Side-chain substitutions in a minibinder for a putative pre-16S rRNA nuclease

A helical methionine, flanked by a lysine and lying near an isoleucine and a tyrosine, is the landmark of this site on a bacterial putative pre-16S rRNA nuclease. The site also takes in a strand of the target and the loop leading into it. The binder is a 92-residue miniprotein that meets this surface mainly with its strands. All structures and outcomes here are computed, so every verdict on binding comes from a predicted interface and none from a measurement.

Target sequence: MRILGLDIGNKTIGVALSDPLGITAQGITTIKRKGEDRDIEELKAICDKYKVEVIVCGLPKNMNGTLGPQSEKVLKFCNIIEEVINLPIKMWDERLTTVAANKAMLEADLSRAKRKKIVDKMAATYILQGYLDRISK

Starting binder sequence: EEDYKIKFTIDIFILENEDGDFLYIQKNTLEIFDKDGNLILKRLLGEIIENDHDDFDLKGKKYTVYHYKPITLYPFNDFPEEKKEKIRKLLQ

Structure prediction before any mutation:
Amino acid sequence: MRILGLDIGNKTIGVALSDPLGITAQGITTIKRKGEDRDIEELKAICDKYKVEVIVCGLPKNMNGTLGPQSEKVLKFCNIIEEVINLPIKMWDERLTTVAANKAMLEADLSRAKRKKIVDKMAATYILQGYLDRISK
Amino acid sequence: EEDYKIKFTIDIFILENEDGDFLYIQKNTLEIFDKDGNLILKRLLGEIIENDHDDFDLKGKKYTVYHYKPITLYPFNDFPEEKKEKIRKLLQ
């Protein structure tokens, strides 16, 4: 079973894919967002190429567990993905892993604004790995 | 019944050149050891190499390597049976 992990940002989408054994996450690409229709077309092509069966999306909640404006944008986009691509979507609460801390550490380590693609790809990897670890137990 | 030790490793490297461009490298590796600790199988499960620039070039440039702590998993007794069967087939 191939599982796709997404870190949906305003300008980019980090994309990770489970290995063929379904055990480890691989950060495969970062999509530069060009509008919902084109973004979904790229995502569908990836899903078709790798025979993806489930999509996992990171959900950045506030520390008190409430939804913020970014979370609402992510949820709206995920609903459109589910309708168009017709695959199950699982939301992954980023507070359940070290995703936020890893993102902050990456941004502090990397020296330029160009770092966003890398940060999003790594975040997608950590999101998907957290999910894979959860369902393996 | 299963005496193997199984190790999965997720290694992520980022190379930043002096211009601030990045190269992303991720290697996911499976290693299987027998009960005595001997390596009996090593497989690269996947390798991703992606730059943030179409014309990224390290030749003749200085660069910094960021190597994040590898994620290591030792799963065999905790895995669903379906995944265990996939791993057993690799030993055949």
């Amino acid at each position: 079973m191939r599982i796709l992990g997404l870190d949906i940002g305003n300008k980019t989408i980090g994309v990770a894919l489970s290995d063929p054994l379904g055990i480890t996450a691989q950060g495969i690409t970062t999509i530069k967002r060009k509008g919902e229709d084109r973004d979904i077309e790229e995502l569908k092509a990836i899903c078709d190429k790798y025979k993806v069966e489930v999509i996992v999306c990171g959900l950045p909640k506030n520390m008190n567990g409430t939804l913020g404006p970014q979370s609402e944008k992510v949820l709206k986009f995920c609903n459109i993905i589910e309708e168009v691509i017709n695959l199950p979507i699982k939301m992954w609460d980023e507070r359940l892993t070290t995703v936020a801390a890893n993102k902050a550490m990456l941004e502090a380590d990397l020296s330029r604004a160009k770092r966003k693609k890398i940060v999003d790809k790594m975040a997608a990897t950590y999101i998907l790995q957290g999910y894979l670890d959860r369902i393996s137990k | 019944e299963e005496d193997y030790k199984i190790k999965f490793t997720i290694d992520i490297f980022i190379l930043e050149n002096e211009d601030g461009d990045f190269l992303y490298i991720q290697k996911n590796t499976l290693e299987i050891f027998d009960k005595d600790g001997n390596l009996i199988l090593k497989r690269l499960l996947g390798e991703i190499i992606e730059n943030d620039h179409d014309d990224f070039d390290l030749k003749g440039k200085k660069y910094t390597v960021y190597h994040y702590k590898p994620i290591t998993l030792y799963p065999f007794n905790d895995f669903p049976e379906e995944k265990k069967e996939k791993i057993r087939k690799l030993l055949q």

Each trial makes one substitution in the best design so far, initially the starting binder, and is compared with that design.

1. Q: Binder D21, on the second strand, forms a salt bridge with target K114. What comes of D to Y at position 21? A: The calculation strongly disfavors it, and it is dropped. The variant has no reliable predicted placement on the target, so its contacts are unknown. A likely cause is that tyrosine lacks the negative charge that complements the lysine.

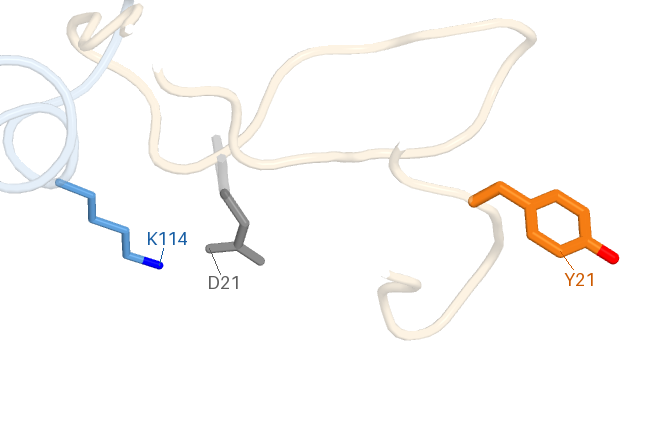
D to Y at position 21, overlaid on the earlier design's pose near target K114, with the old side chain gray, the new one orange and target residues blue. These views use one predicted model apiece and draw its polar contacts as dashes; the text follows the consensus of the predictions, so the two can differ.

2. Q: Binder N28, also on the second strand, hydrogen-bonds to target T24 and the backbone of target A25. How does N to T at position 28 fare? A: Threonine is disfavored, and the modelled complex is too uncertain to read. Although still polar, threonine is shorter and branches near the backbone, so it probably cannot reproduce the bonds of the asparagine amide. N28 stays.

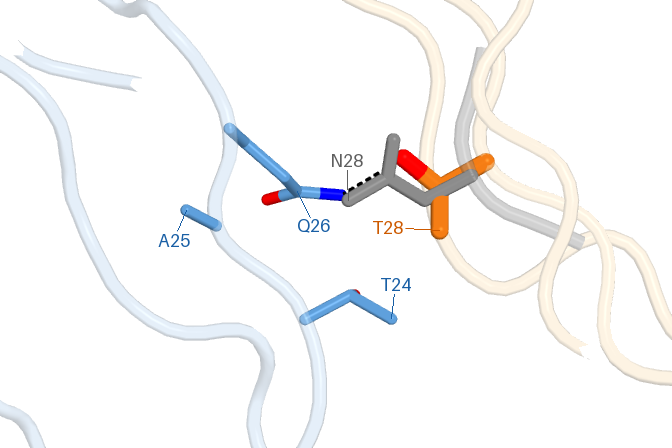
N to T at position 28, with target T24, A25 and Q26.

3. Q: On the first strand, binder F8 rests against I23 and T24 in a target loop. What does F to P at position 8 do? A: It is heavily disfavored by the calculation, which finds no dependable arrangement of the pair, and F8 is kept. Proline removes the aromatic ring and also the backbone NH that a strand uses for pairing. Either loss could be responsible.

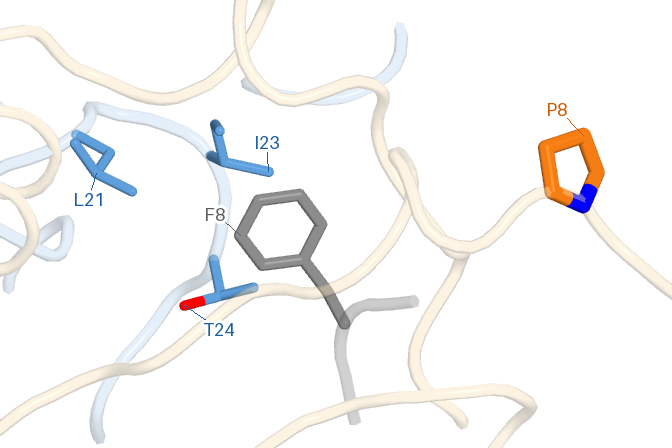
F to P at position 8, overlaid on the earlier design's pose, with target L21, I23 and T24.

4. Q: Binder E50, on the third strand, makes a salt bridge with target K121. What follows from E to Q at position 50? A: The calculation is essentially indifferent, so E50 remains. Glutamine hydrogen-bonds to target K121 and the backbone of target I28. Among other shifts, binder E16 trades a hydrogen bond to target S111 for a salt bridge with target R112. Neutral hydrogen bonds seem able to stand in for the charge pair at position 50.

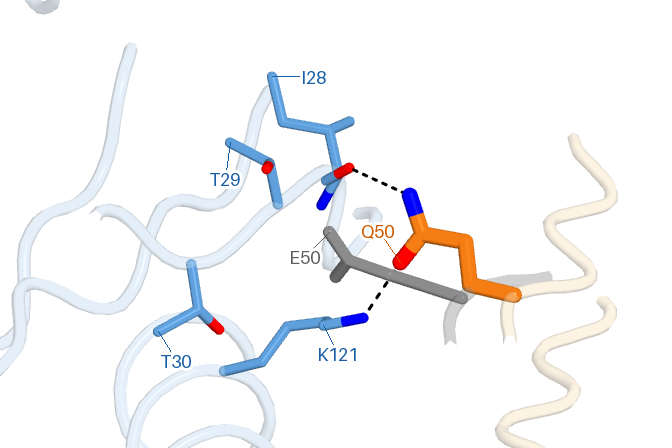
E to Q at position 50, with target I28, T29, T30 and K121.

5. Q: What if the same partner of target K121 becomes aromatic, with E to F at position 50? A: This substitution is disfavored and set aside, and it yields no trustworthy contacts. Phenylalanine offers neither the salt bridge of glutamate nor the hydrogen bonds of glutamine, which may leave the target's nearby polar groups without a partner.

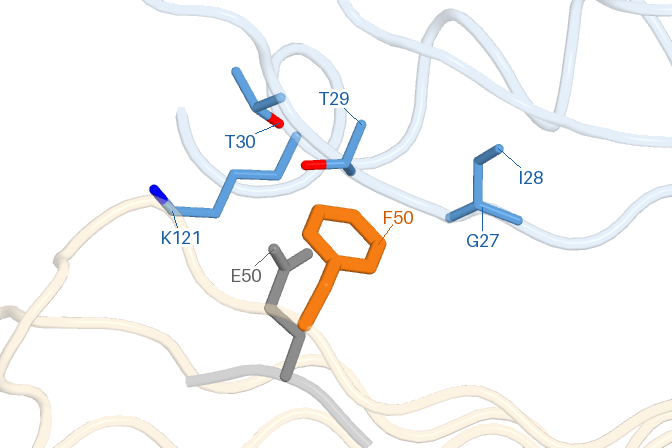
E to F at position 50, with target G27, I28, T29, T30 and K121.

6. Q: Binder Q26, on the second strand, hydrogen-bonds to the backbone of target A25 and G27 and lies against the target's own Q26. How is Q to V at position 26 received? A: The calculation disfavors valine and cannot place the variant with confidence. Valine generally suits strands, but its short hydrocarbon side chain cannot bond to the target backbone, and that is the probable cost. The glutamine is retained.

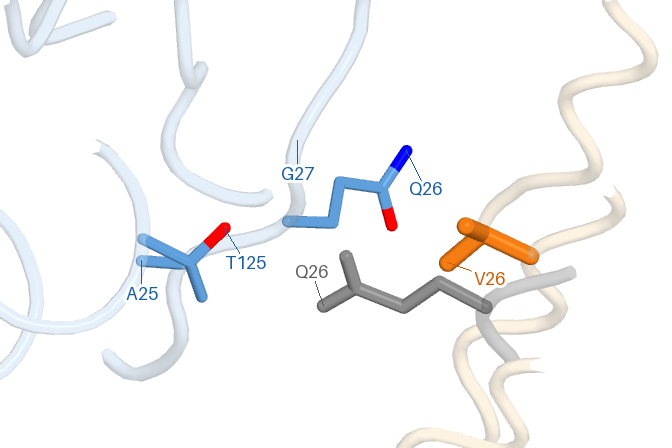
Q to V at position 26, with target A25, Q26, G27 and T125.

7. Q: Back at binder N28, with its bonds to target T24 and A25, what is the effect of N to Y at position 28? A: Tyrosine is strongly disfavored, a larger setback than threonine, and N28 again stays. No credible binding geometry emerges. Together the two variants suggest that the size and bonding pattern of the amide both matter, with the large ring perhaps adding crowding to the loss of bonds.

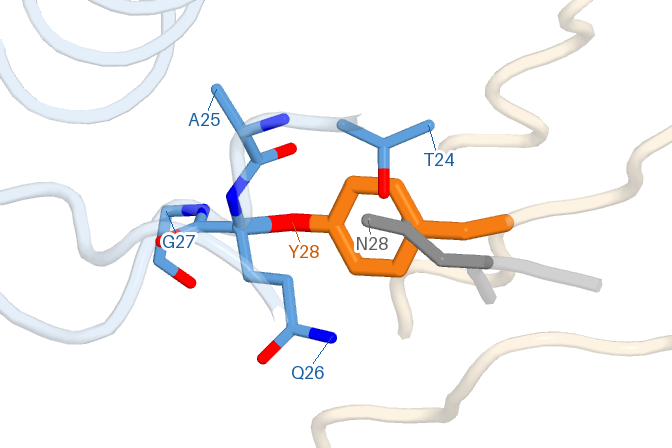
N to Y at position 28, with target T24, A25, Q26 and G27.

8. Q: Leucine is close in size to binder E50, which pairs with target K121. Where does E to L at position 50 lead? A: It leads to a disfavored variant with an unsettled position on the target, so glutamate is kept. Since glutamine is tolerated while leucine and phenylalanine are not, hydrogen bonding appears to matter more here than charge or size.

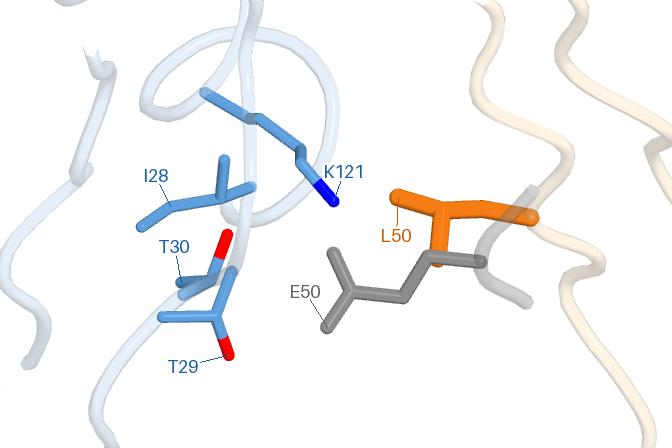
E to L at position 50, with target I28, T29, T30 and K121.

9. Q: Binder T72, on the fourth strand, has no consistent contact with the target. What happens with T to R at position 72? A: Arginine is favored by the calculation, and this variant becomes the best design so far. R72 lies against target D133 and forms a salt bridge with it, while binder Y74 gains a hydrogen bond to the same aspartate. Some contacts lapse, including that of binder L45 with target L21. The long, positive side chain probably helps by reaching a charge that threonine cannot.

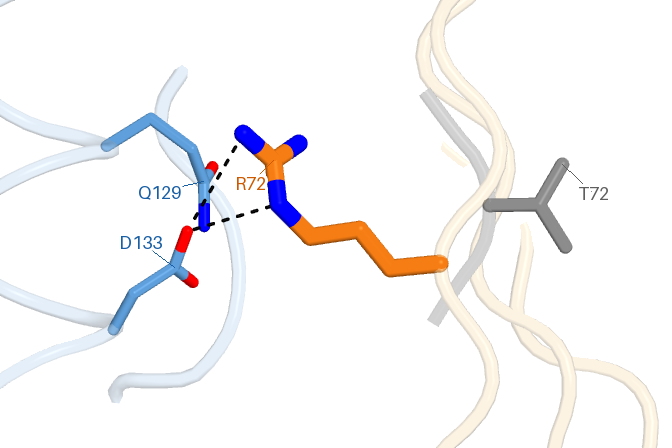
T to R at position 72, with target Q129 and D133.

10. Q: In the design carrying R72, binder Y24 on the second strand leans on target K121 and M122, the landmark methionine. How does Y to V at position 24 compare? A: It is disfavored, and Y24 stays. Valine touches target I118 and K121 but not M122. Among changes elsewhere, binder N28 loses its bond to the backbone of target A25. The smaller side chain likely covers the helix less fully and lets the neighboring contacts slip.

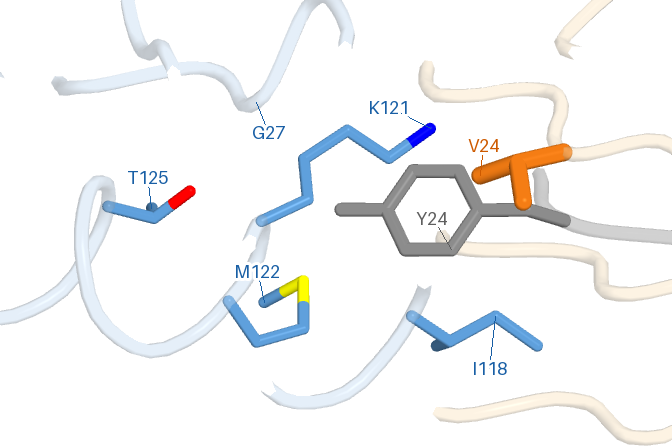
Y to V at position 24, with target G27, I118, K121, M122 and T125.

11. Q: Binder F79 sits in a loop and now only grazes target S136. What results from F to D at position 79? A: The calculation disfavors the substitution and leaves the docking uncertain, so F79 is retained. So faint a contact does not explain the result. The ring does meet target I23 in the starting model, and a charge may be unwelcome in those nonpolar surroundings.

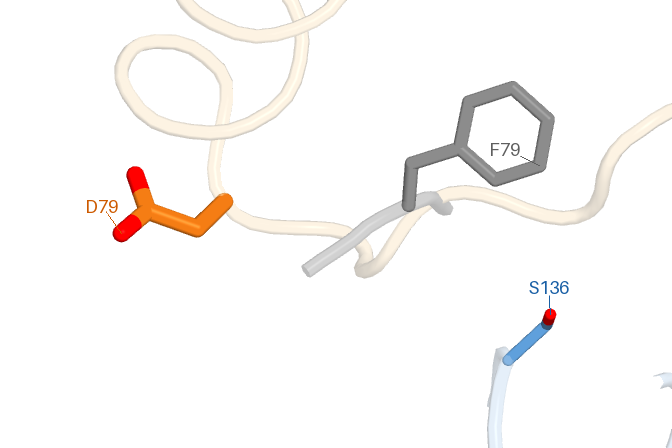
F to D at position 79, overlaid on the earlier design's pose, with target S136.

12. Q: Binder I12, on the first strand, nestles against target M122. What is the verdict on I to K at position 12? A: Lysine is strongly disfavored and is not carried forward. With no convincing complex to inspect, the reason can only be inferred. Burying a charge against methionine would strip away its water without supplying an opposite charge in return.

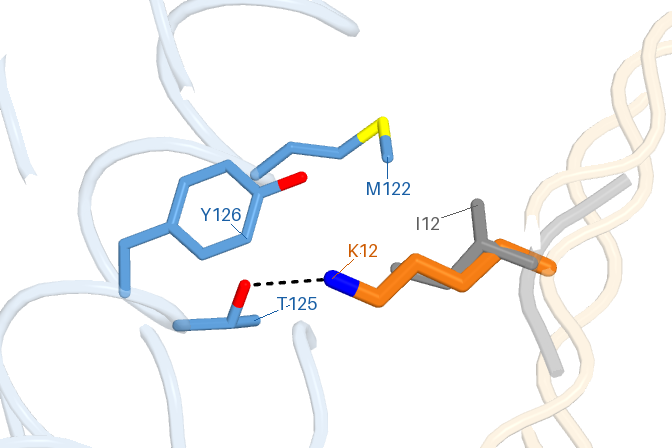
I to K at position 12, with target M122, T125 and Y126.

13. Q: On the third strand, binder I48 lightly brushes target Q26, G27 and I28. What does I to T at position 48 bring? A: The calculation favors threonine, which joins R72 in the best design so far. T48 hydrogen-bonds to target Q26 and the backbone of target G27 while fitting against G27 and I28. Binder N28 also gains a bond to target Q26, and binder E50 to target T29. Threonine keeps the branched shape that suits a strand, and its hydroxyl seems a better match for this polar stretch.

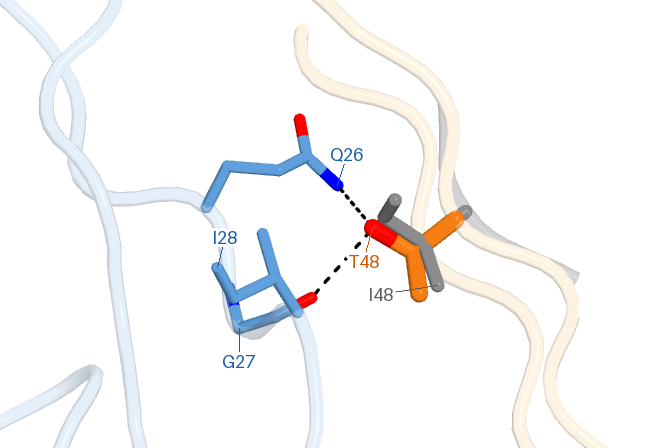
I to T at position 48, with target Q26, G27 and I28.

14. Q: K86, in the binder's helix, hydrogen-bonds to the backbone of target P20 and touches target L21. How does K to Y at position 86 turn out? A: It is neither favored nor disfavored to any clear degree, so lysine stays. The ring rests on target P20 and L21 without the hydrogen bond, and contacts elsewhere are both gained and lost. Added nonpolar contact may roughly repay the missing bond.

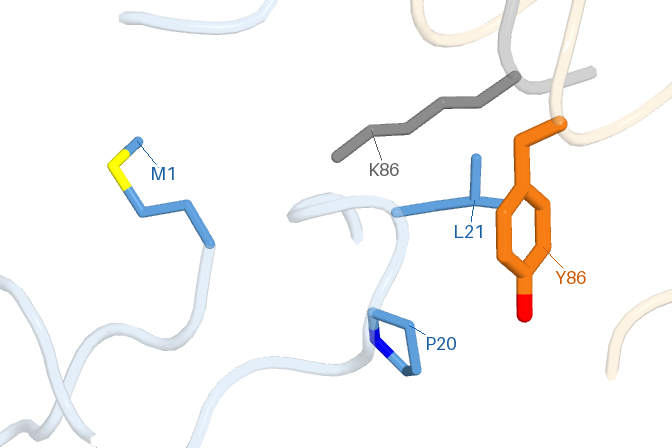
K to Y at position 86, with target M1, P20 and L21.

15. Q: Binder H53, in a loop, makes only glancing contact with target K114. What about H to W at position 53? A: The two designs come out about level in the calculation, and H53 is kept. Tryptophan does settle against target K114, but contact with a flexible loop lysine, already paired with binder D21, may be worth little.

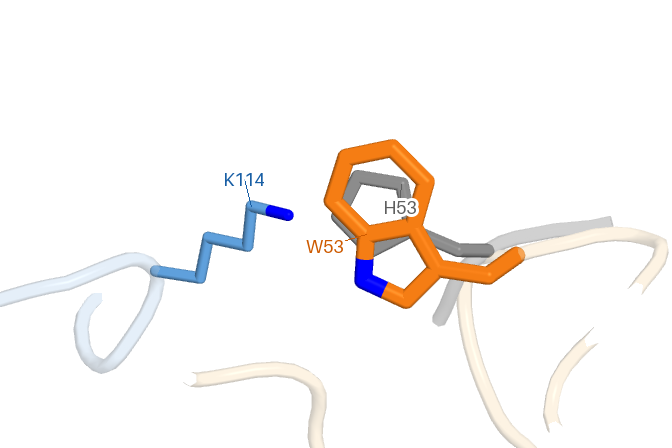
H to W at position 53, with target K114.

16. Q: Binder P70, on the fourth strand, has no regular partner on the target. What is the outcome of P to M at position 70? A: Methionine is favored by the calculation and is carried forward. M70 lies against target Y126, and binder Y68 exchanges its packing against target D109 for contact with target M105. A flexible, sulfur-containing side chain suits an aromatic ring, which may explain the gain. Removing proline could also ease the strand, and this trial cannot separate the two effects.

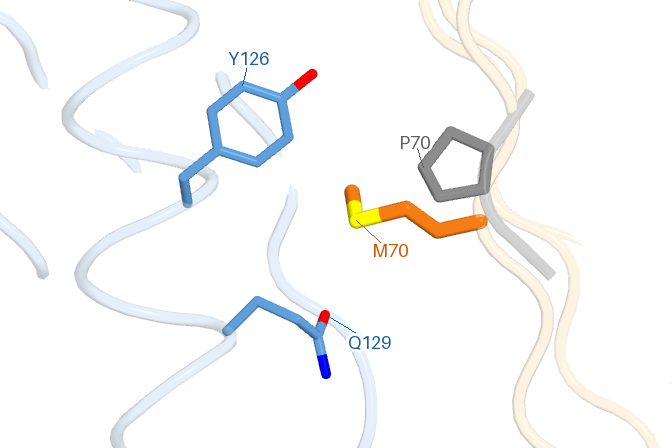
P to M at position 70, with target Y126 and Q129.

The best design overall combines T to R at position 72, I to T at position 48 and P to M at position 70. The calculation strongly favors it over the start and predicts its interface with confidence.

Final binder sequence: EEDYKIKFTIDIFILENEDGDFLYIQKNTLEIFDKDGNLILKRLLGETIENDHDDFDLKGKKYTVYHYKMIRLYPFNDFPEEKKEKIRKLLQ

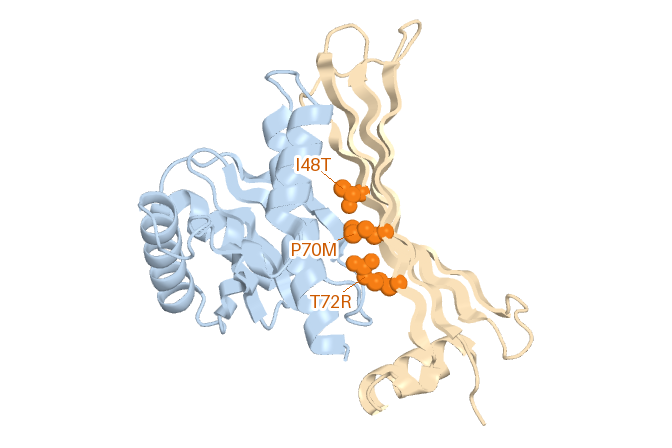
The whole final complex, with the target pale blue, the binder pale orange and the side chains that differ from the start as orange spheres.

Against this target, the predictions favor a nonpolar binder face over the helix bearing target I118 and M122, with a hydrophobic residue at binder position 12 and a large aromatic one at 24. Binder I14, F22 and Y68 add to that face in the model, though no trial tests them. Methionine at binder position 70 extends it to target Y126, while binder F8 and F79 cover the loop around target I23.

Along the target strand from A25 to T29, the predictions favor hydrogen-bonding side chains of suitable reach: glutamine at binder position 26, asparagine at 28, threonine at 48, and glutamate or glutamine at 50, which also engages target K121. They likewise favor complementary charges, with binder D21 facing target K114 and binder R72 facing target D133.

The choices to avoid in the binder, by the same predictions, are a charge in place of the nonpolar residues at 12 or 79, proline at 8, a small side chain at 24, hydrocarbon side chains at 26 or 50, and loss of the acid at 21 or the amide at 28. Large aromatic rings at 53 and 86 are tolerated but bring no clear gain in predicted binding.